Q: The target is a PD(D/E)XK endonuclease domain-containing protein, possibly just one domain of it, with this sequence: MGNAINKRNFYGYAAENIVRADLAKKEIVSLSPDIPWTHYDLVADINGSFVKIQVKTKIEHDGYRMVIDNRKSNGVSRPYTKSDYDILAIVDLESRRIAYLPYGVWQGRSQISIMLREVVDMNGYGRGKQPLYFSDYTDFPEVITKDIAG

The starting design is an 87-residue minibinder: MKIDMGLIEKLKKEGEIKIPVPPEEYPKYKEYLIKNLKEQGAELLAELEDKLAFKLKLEGKIYRLFFAFEDNKVTIKVAETPEPKLN

Co-folded model of the target and the binder:
């Protein structure tokens, strides 16, 4: 009981506040759910479009890449889907940088690997697959909005 | 070298482009690529003795171009990063 708060909880809270601060700097309204069991941590209000954001970080990483678990934590592990959230915000606590991955990038994966450094060896692309790069997602994604009828 | 969607599509279809270059010309060709590609808006990501890497944005997509200087040639490859848009 006395150890209900741990390092992971503090780091998650710090990551969420880093995202809130970045959204505020971008003049984006953010909302937090009152209910603690949602699959997202924040909601961005972008011209009346509500965008669900899940925030993830790692306590430690090797400065080369981060591997983020993208599975529900309700006992039986399952990948998240579009109904759970729209944007995955990955926070590098050491640099305080944020990568915003829209659904089209994170969908269908139980784990997300993202590079913190550029791969410059062609052998890293030997199968034509390219990794995700943190530096490619540091801007908040362009949101394509439609007329919203109440 | 002109950066356009024609080059990107050729690289994606064929997997790579190889240009015969004598090793004594590698430094001159390397200098040319850095100047030429930066003038077209590409960002130099890395410069090593035998490799170059650039980042560029074309038609809303992010591409990386990789150059390897060895075996009497320059080998060019491309990688595409998924679009950073929410649909």
């Amino acid at each position: 009981m006395g150890n209900a708060i741990n390092k992971r909880n503090f780091y998650g809270y710090a990551a969420e506040n880093i995202v809130r601060a970045d959204l505020a700097k971008k003049e984006i309204v953010s909302l937090s759910p009152d209910i603690p069991w949602t699959h997202y941590d924040l909601v961005a209000d972008i011209n009346g479009s509500f965008v669900k954001i899940q925030v993830k970080t790692k306590i430690e990483h090797d400065g080369y890449r981060m591997v983020i678990d993208n599975r529900k934590s309700n006992g039986v592990s399952r990948p998240y889907t579009k109904s759970d959230y729209d944007i995955l915000a990955i926070v590098d606590l050491e640099s305080r940088r944020i990568a915003y991955l829209p659904y089209g990038v994170w969908q269908g994966r139980s784990q997300i690997s993202i590079m913190l450094r550029e791969v410059v060896d062609m052998n890293g692309y030997g199968r034509g697959k390219q990794p995700l790069y943190f530096s490619d997602y540091t801007d908040f994604p362009e949101v394509i909005t439609k007329d919203i009828a109440g | 070298m002109k950066i356009d969607m024609g080059l990107i599509e050729k690289l994606k279809k064929e997997g790579e482009i190889k240009i015969p270059v004598p090793p004594e010309e590698y430094p001159k060709y390397k200098e040319y690529l850095i100047k030429n590609l930066k003038e077209q808006g590409a960002e130099l990501l890395a410069e090593l003795e035998d490799k170059l890497a650039f980042k560029l944005k074309l038609e809303g997509k992010i591409y990386r171009l990789f150059f390897a200087f060895e075996d009497n040639k320059v080998t060019i490859k491309v990688a595409e990063t998924p679009e950073p848009k929410l649909n």

Where does it sit on the target?

A: Mostly against loops. The binder's sheet covers the target's Val120, Met122 and Tyr125, while binder Arg64 forms salt bridges with the target's Glu118 and Asp136. The binder's C-terminal tail reaches a nonpolar patch around the target's Ile87 and Pro102. All structures and binding effects here come from computational prediction, not measurement.

Q: Each trial edits the incumbent, the best binder so far. What does Leu86→Val do?

A: It is predicted to be tolerated, and the starting design stays. In the tail, Leu86 lies against the target's Val51, Asp86, Ile87 and Pro102, with backbone hydrogen bonds to Glu142 and Ile144. The shorter valine makes no lasting contact, so the contacts don't explain the unchanged standing.

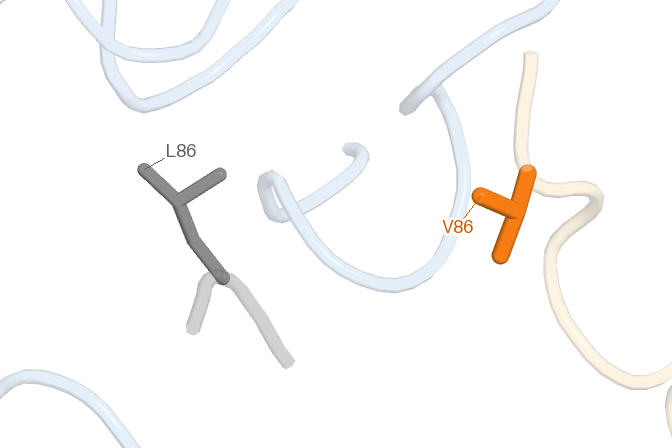
Leu86→Val, with the old binder laid onto the new pose, the old side chain gray and the new orange; target residues, blue in close-ups, are too distant to be drawn here. Only one of the repeated predictions is pictured each time, with dashes for its possible hydrogen bonds; the text goes by what most predictions agree on, which may be fewer bonds.

Q: What about Lys51→Val/Lys77→Tyr/Glu80→Asn?

A: The prediction is neutral, so these strand edits are not kept. Position 51 gives up the target's Asp121 and only grazes Met122, position 77 moves from the target's Met122 to Arg127, and position 80 loses a faint touch on target Gln130. Binder Phe66 gains target Gly126. Gains and losses may simply cancel.

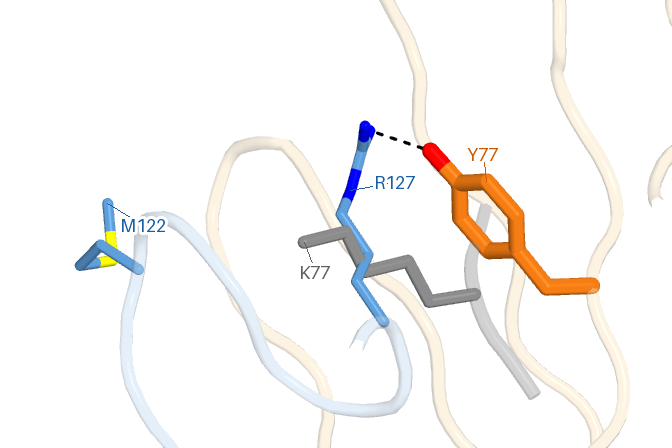
Lys77→Tyr, with the target's Met122 and Arg127.

Q: And Ala46→Lys/Glu83→Gln/Asn87→Tyr?

A: This set is predicted to be advantageous and becomes the incumbent. Tyr87 rests on the target's Ile144, which asparagine only brushes. Lys46 keeps target Val120, and Gln83 stays marginal. Binder Pro84 shifts from the target's Tyr137 to Pro102, Gly104 and Val105, while the tail loses the target's Leu132 and Val51. An aromatic ring may suit the nonpolar isoleucine, but no edit is isolated.

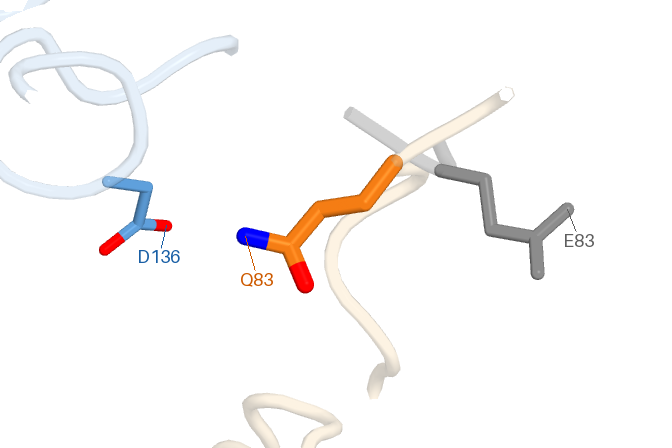
Glu83→Gln, with the target's Asp136.

Q: How does Lys55→Gly/Lys77→Trp/Pro82→Met/Leu86→Tyr fare?

A: It is predicted to be severely damaging, and no reliable complex emerges. Glycine cannot supply Lys55's salt bridge to target Asp136. Methionine may loosen the tail where Pro82's backbone bonds to target Tyr137, and tyrosine may crowd Leu86's place against the target's Ile87, Pro102 and Val143. Any of the edits could contribute.

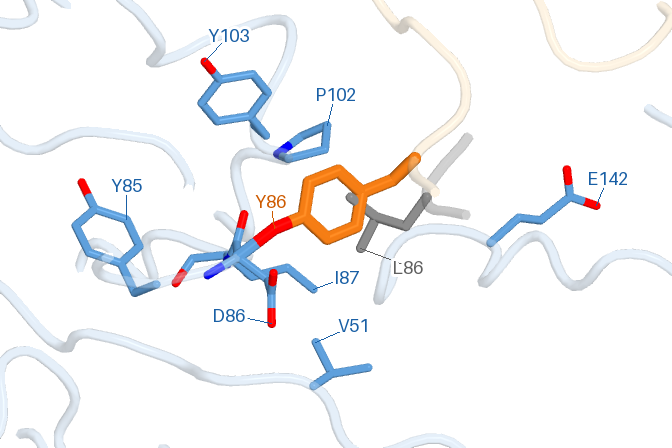
Leu86→Tyr, with target residues including Val51, Ile87 and Pro102.

Q: What follows from Glu14→Gly/Leu52→Phe/Arg64→Pro?

A: Heavy damage is predicted, with the binder's placement uncertain. Glu14 and Leu52 have no regular target partner, whereas Arg64 pairs with the target's Glu118 and Asp136 and leans on Tyr133. Losing arginine is the likeliest cause, though the other edits could disturb the fold.

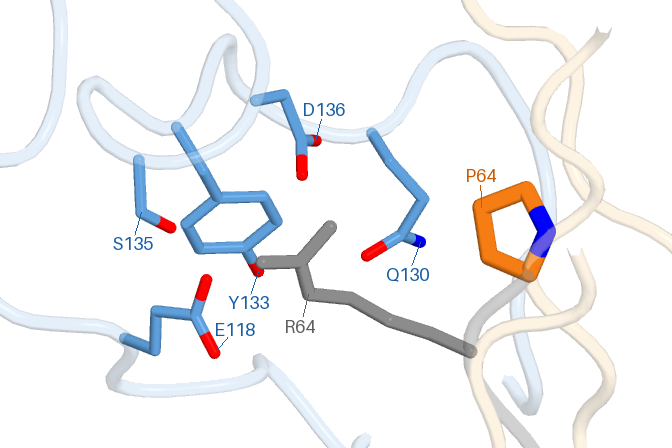
Arg64→Pro, with target residues including Glu118, Tyr133 and Asp136.

Q: What does Thr81→Arg do alone?

A: It is predicted to be strongly damaging, leaving no dependable pose. Thr81, early in the tail, hydrogen-bonds to the target's Asp136 and nestles against Tyr137. A positive charge might look attractive beside an aspartate, but this spot probably needs a compact polar side chain.

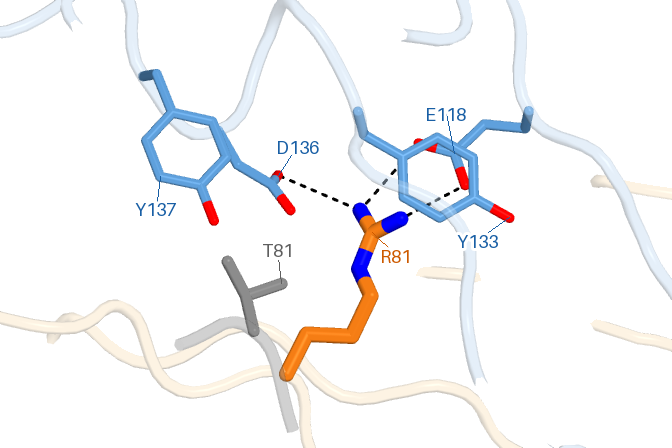
Thr81→Arg, with the target's Glu118, Tyr133, Asp136 and Tyr137.

Q: And Pro84→Phe/Leu86→Pro?

A: The pair is predicted to be damaging. Phe84 keeps the target's Pro102 and Gly104 but loses Val105. Pro86 retains only target Val143, and binder Lys85 lets go of the target's Glu142 and Ile144. Proline has no amide hydrogen, which may help explain why position 86's backbone hydrogen bonds disappear too.

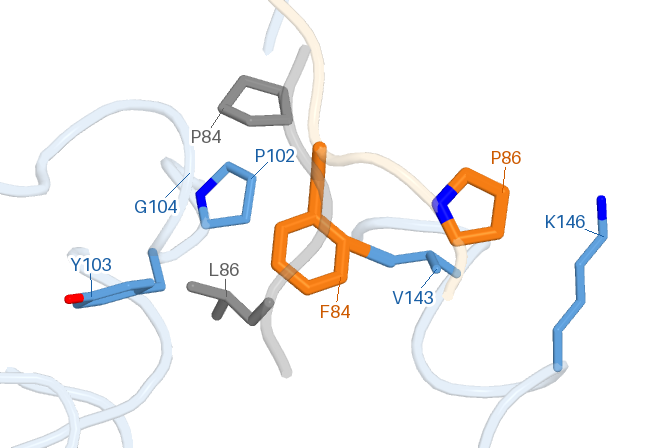
Pro84→Phe/Leu86→Pro near the target's Pro102, Gly104 and Val143, with the old binder laid onto the new pose.

Q: What happens with Lys55→Ile/Phe66→Met/Phe67→Trp?

A: These edits are predicted to be very damaging, and the complex cannot be modelled with confidence. Isoleucine removes the charge that pairs with target Asp136. Methionine replaces a ring lying on target Met122, and tryptophan enlarges a residue that scarcely reaches the target. Their effects cannot be separated.

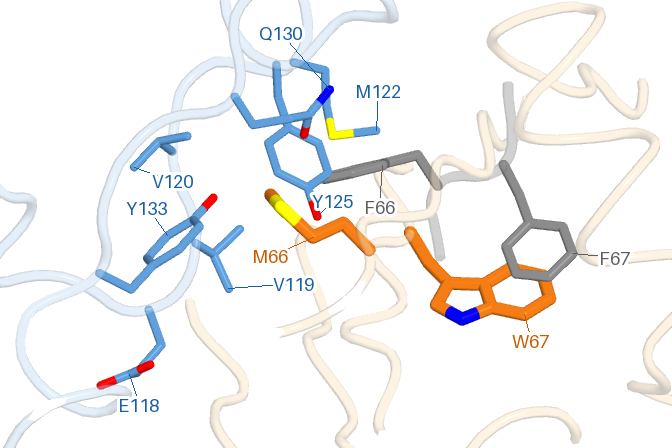
Phe66→Met/Phe67→Trp, with target residues including Val120, Met122 and Tyr125.

Q: How about Phe66→Tyr/Leu86→Thr?

A: This trial is predicted to be damaging. Tyr66 keeps the target's Met122, adds Tyr125 and hydrogen-bonds to Gln130. However, Thr86 holds none of leucine's contacts, and binder Lys85 loses the target's Glu142 and Ile144. A polar residue facing the nonpolar patch plausibly costs more than the tyrosine gains.

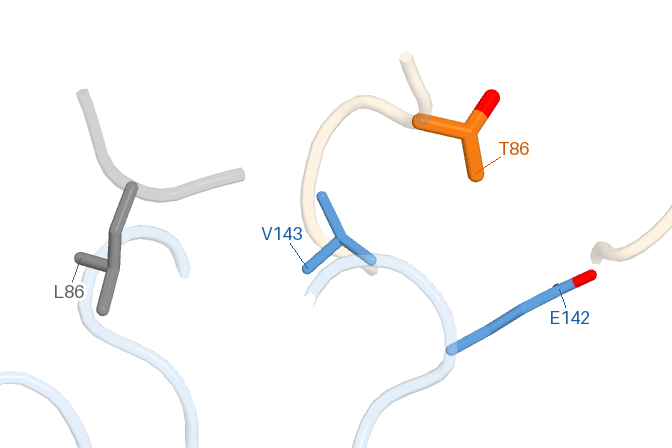
Leu86→Thr near the target's Glu142 and Val143, with the old binder laid onto the new pose.

Q: What of Glu14→Asp/Gly15→Gln/Arg64→Glu/Tyr87→Arg?

A: Together they are predicted to be severely damaging, with no trustworthy pose. Positions 14 and 15 lack steady target contacts in the incumbent. Glu64 would face the target's Glu118 and Asp136 with a like charge, suggesting repulsion, while Arg87 removes the ring that covers target Ile144.

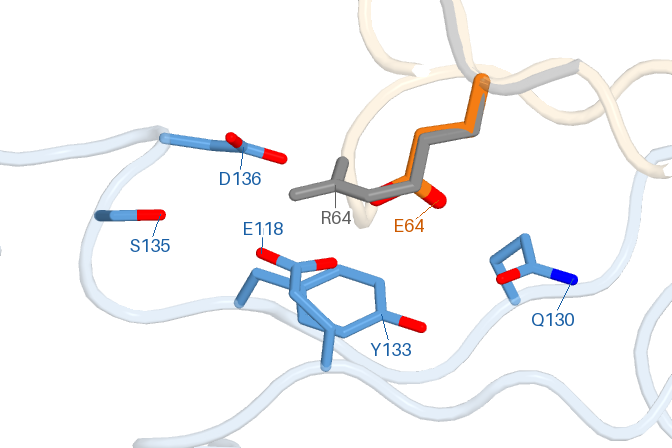
Arg64→Glu laid onto the earlier pose, near the target's Glu118, Tyr133 and Asp136.

Q: And Arg64→Pro by itself?

A: Even alone it is predicted to be highly damaging, and the binder finds no convincing position. Proline cannot make the salt bridges to the target's Glu118 and Asp136. It also tends to disrupt strands, so lost charge and a distorted backbone are both possible causes.

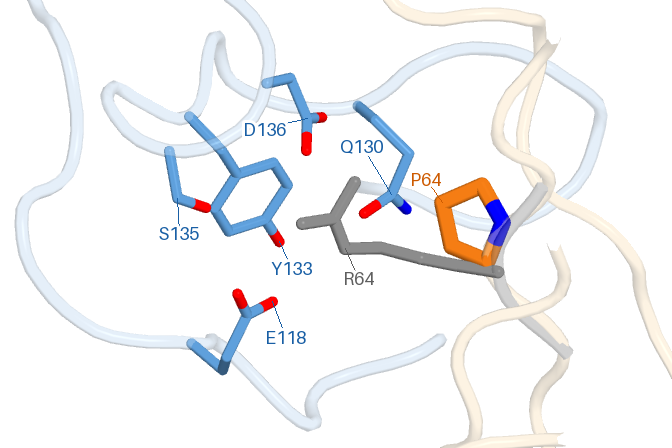
Arg64→Pro laid onto the earlier pose, near the target's Glu118, Ser135 and Asp136.

Q: What does Leu48→His/Tyr87→Leu do?

A: It is predicted to be tolerated, without displacing the incumbent. His48 settles onto target Val120, which leucine only skims, while Leu87 gives up most of tyrosine's contact with target Ile144. Binder Leu86 picks up target Pro141. The changes may offset one another.

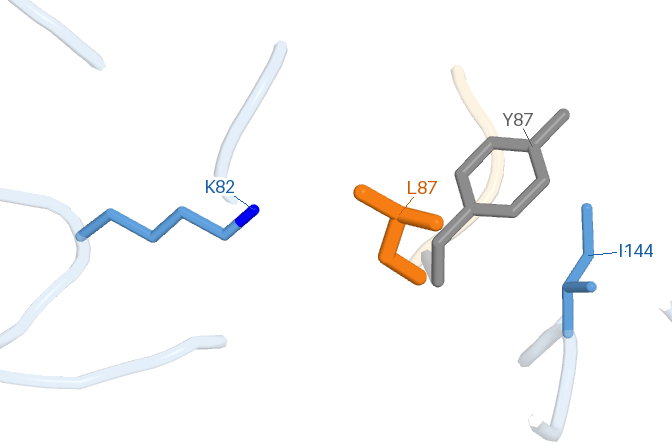
Tyr87→Leu, with the target's Lys82 and Ile144.

Q: And Ala79→Ser?

A: Serine is predicted to be advantageous and is carried forward. This strand position lies against target Gln130 before and after, and binder Lys85 loses its salt bridge to target Glu142. A hydroxyl may suit the polar glutamine, but no new hydrogen bond appears, and the contacts leave the gain unexplained.

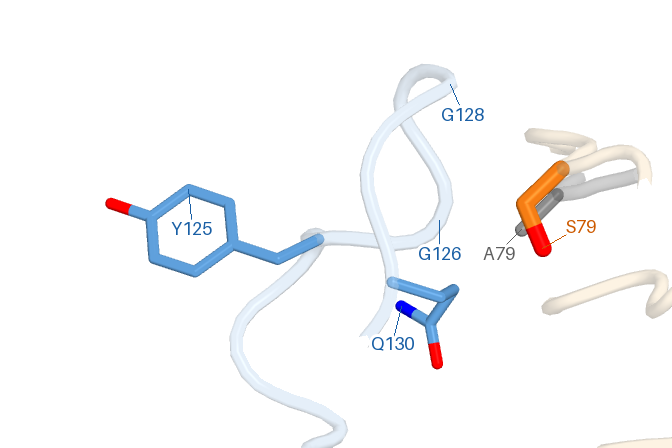
Ala79→Ser, with the target's Tyr125, Gly126, Gly128 and Gln130.

Q: How does Arg64→Ala/Phe67→Leu/Lys77→Asn/Tyr87→Thr compare?

A: It is predicted to be very damaging, with no secure placement. Phe67 and Lys77 only brush the target in the incumbent. Suspicion falls more on the loss of Arg64's salt bridges to the target's Glu118 and Asp136, and perhaps of Tyr87's packing against target Ile144.

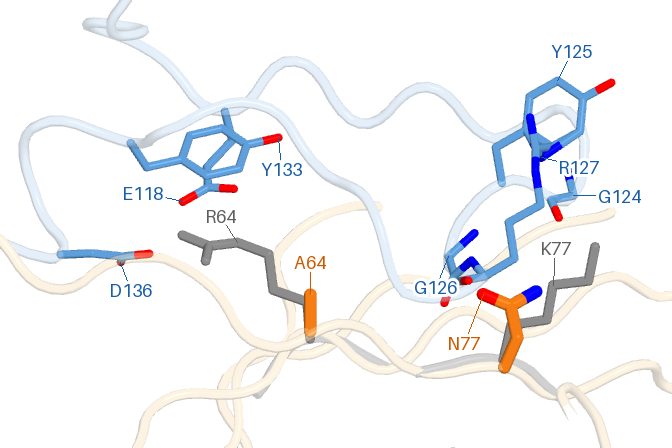
Arg64→Ala/Lys77→Asn laid onto the earlier pose, near the target's Glu118, Tyr125, Gly126 and Asp136.

Q: What about Arg64→Lys/Phe67→Met/Lys77→Phe/Lys85→Arg?

A: Severe damage is predicted here too, and the pose is unresolved. Lys64 keeps the charge but lacks arginine's broad guanidinium group, which may be needed to span the target's Glu118 and Asp136. That is tentative, since the accompanying edits include Lys85, which lies on the target's Glu142 and Ile144.

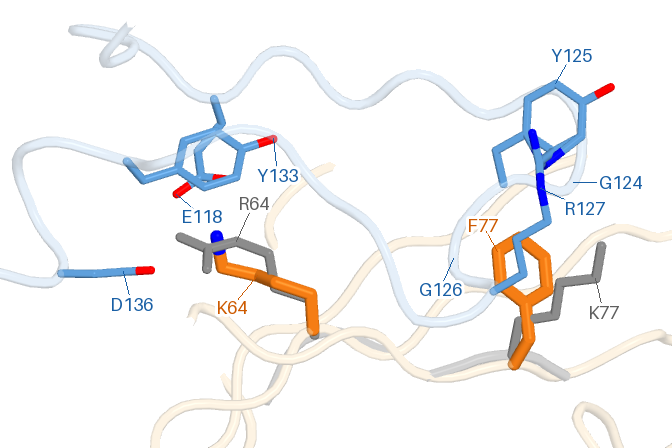
Arg64→Lys/Lys77→Phe laid onto the earlier pose, near the target's Glu118, Tyr125, Tyr133 and Asp136.

Q: And Arg64→Ala/Pro84→Ala?

A: The pair is predicted to be strongly damaging and yields no credible complex. Ala64 cannot pair with the target's acids, and Ala84 removes the rigid ring resting on the target's Pro102, Gly104 and Val105. The result fits every other replacement of Arg64, though losing proline may add to it.

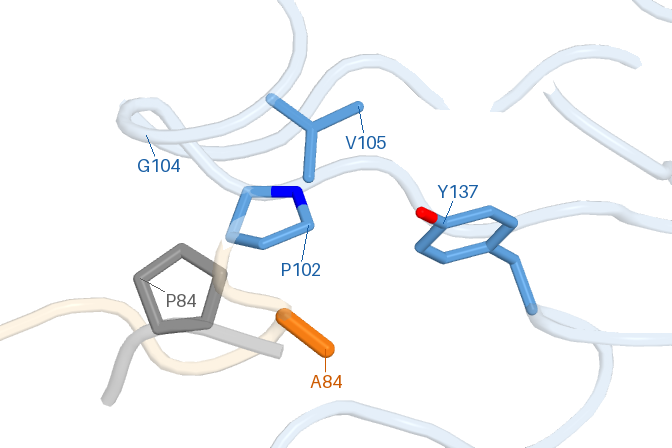
Pro84→Ala, with the target's Pro102, Gly104, Val105 and Tyr137.

Q: What comes of Leu48→Ala/Leu86→Val?

A: This pair is predicted to be advantageous and joins the incumbent. Val86 keeps the backbone bonds to the target's Glu142 and Ile144 and the packing on Ile87 and Val143, exchanging Pro102 for Val51 and Pro141. Position 48 has no stable contact either way, while binder Ala53 gains target Val120. The same valine edit is neutral in the starting design, so any benefit may depend on Ala48 or the edits kept since.

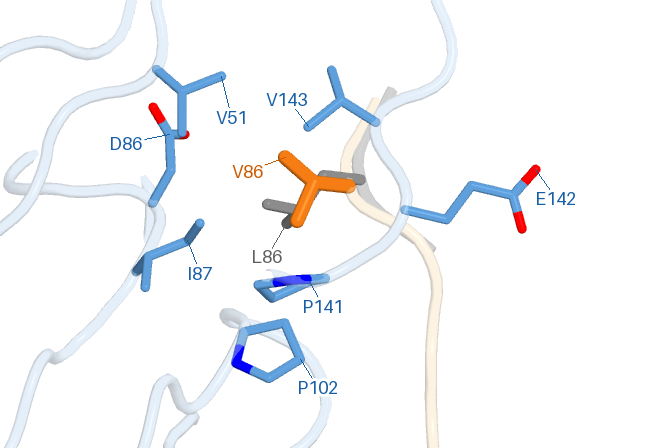
Leu86→Val, with target residues including Val51, Ile87, Pro141 and Val143.

Q: How about Glu14→Arg/Glu25→Asp/Phe66→Leu/Ala68→Ile?

A: These are predicted to be advantageous, and all are kept. Leu66 touches the target's Met122 as well as Tyr125, and Ile68 reaches Met122 where alanine does not. Binder Lys55 and Lys57 gain salt bridges to the target's Glu118 and Asp139, respectively, and binder Val78 gains a backbone hydrogen bond with target Gly126. Helix positions 14 and 25 stay out of contact, so better aliphatic packing on the sheet is a plausible, unproven explanation.

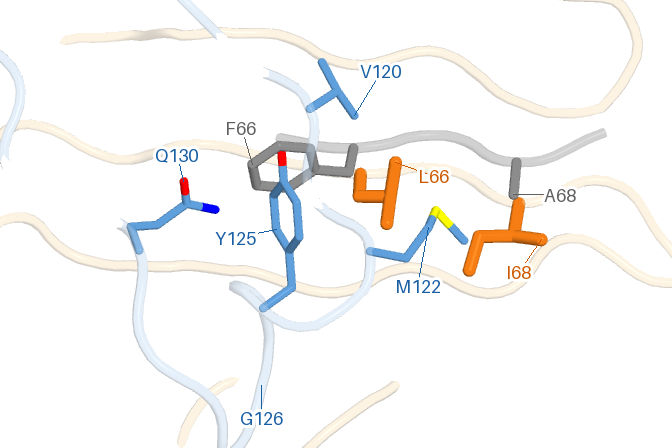
Phe66→Leu/Ala68→Ile, with target residues including Met122, Tyr125 and Gly126.

Q: And Lys55→Glu/Lys57→Asn/Ile68→Thr/Lys85→Leu?

A: The combination is predicted to be severely damaging, with no reliable pose. Glu55 reverses a charge facing the target's Glu118 and Asp136, and Asn57 removes the charge facing target Asp139. Thr68 brings polarity to target Met122, and Leu85 replaces the lysine beside target Glu142. Poorer charge matching probably contributes.

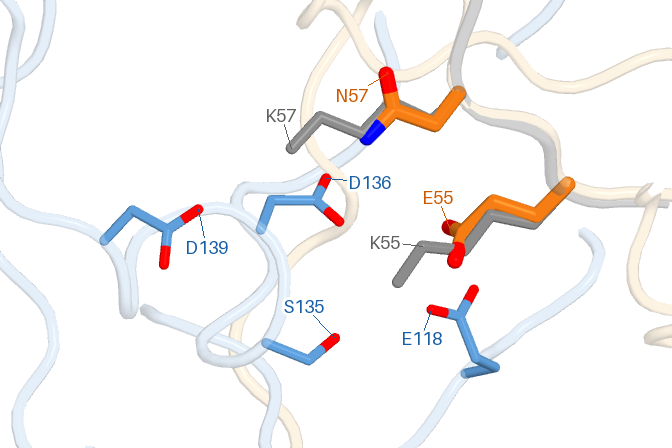
Lys55→Glu/Lys57→Asn laid onto the earlier pose, with the target's Glu118, Ser135, Asp136 and Asp139.

Q: Which design is best overall?

A: The incumbent carrying Glu14→Arg/Glu25→Asp/Ala46→Lys/Leu48→Ala/Phe66→Leu/Ala68→Ile/Ala79→Ser/Glu83→Gln/Leu86→Val/Asn87→Tyr. It is predicted to be far better than the start, with a confidently modelled interface.

Its sequence is: MKIDMGLIEKLKKRGEIKIPVPPEDYPKYKEYLIKNLKEQGAELLKEAEDKLAFKLKLEGKIYRLLFIFEDNKVTIKVSETPQPKVY

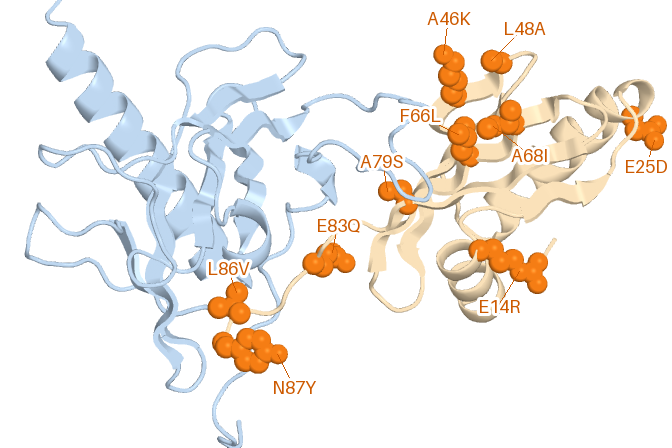
The whole final complex, with the target pale blue, the binder pale orange and side chains that differ from the start as orange spheres.

Q: What does this target want from a binder?

A: The predictions favor positive side chains facing the target's Glu118, Asp136 and Asp139, supplied by binder Arg64, Lys55 and Lys57. Every variant replacing Arg64 or Lys55 fares much worse, although the evidence for the lysines comes only from combined edits. Over the target's Met122 and Tyr125, the favored design places aliphatic Leu66 and Ile68, and it has small hydroxyl-bearing residues at binder positions 79 and 81.

In the binder's tail, the predictions favor Pro84, an aliphatic residue at 86 with its backbone bonded to the target's Glu142 and Ile144, and tyrosine at 87, where leucine also appears tolerated. They argue against proline at 64 and arginine at 81 and, less directly, against acidic residues at 55 or 64 and proline, threonine or tyrosine at 86.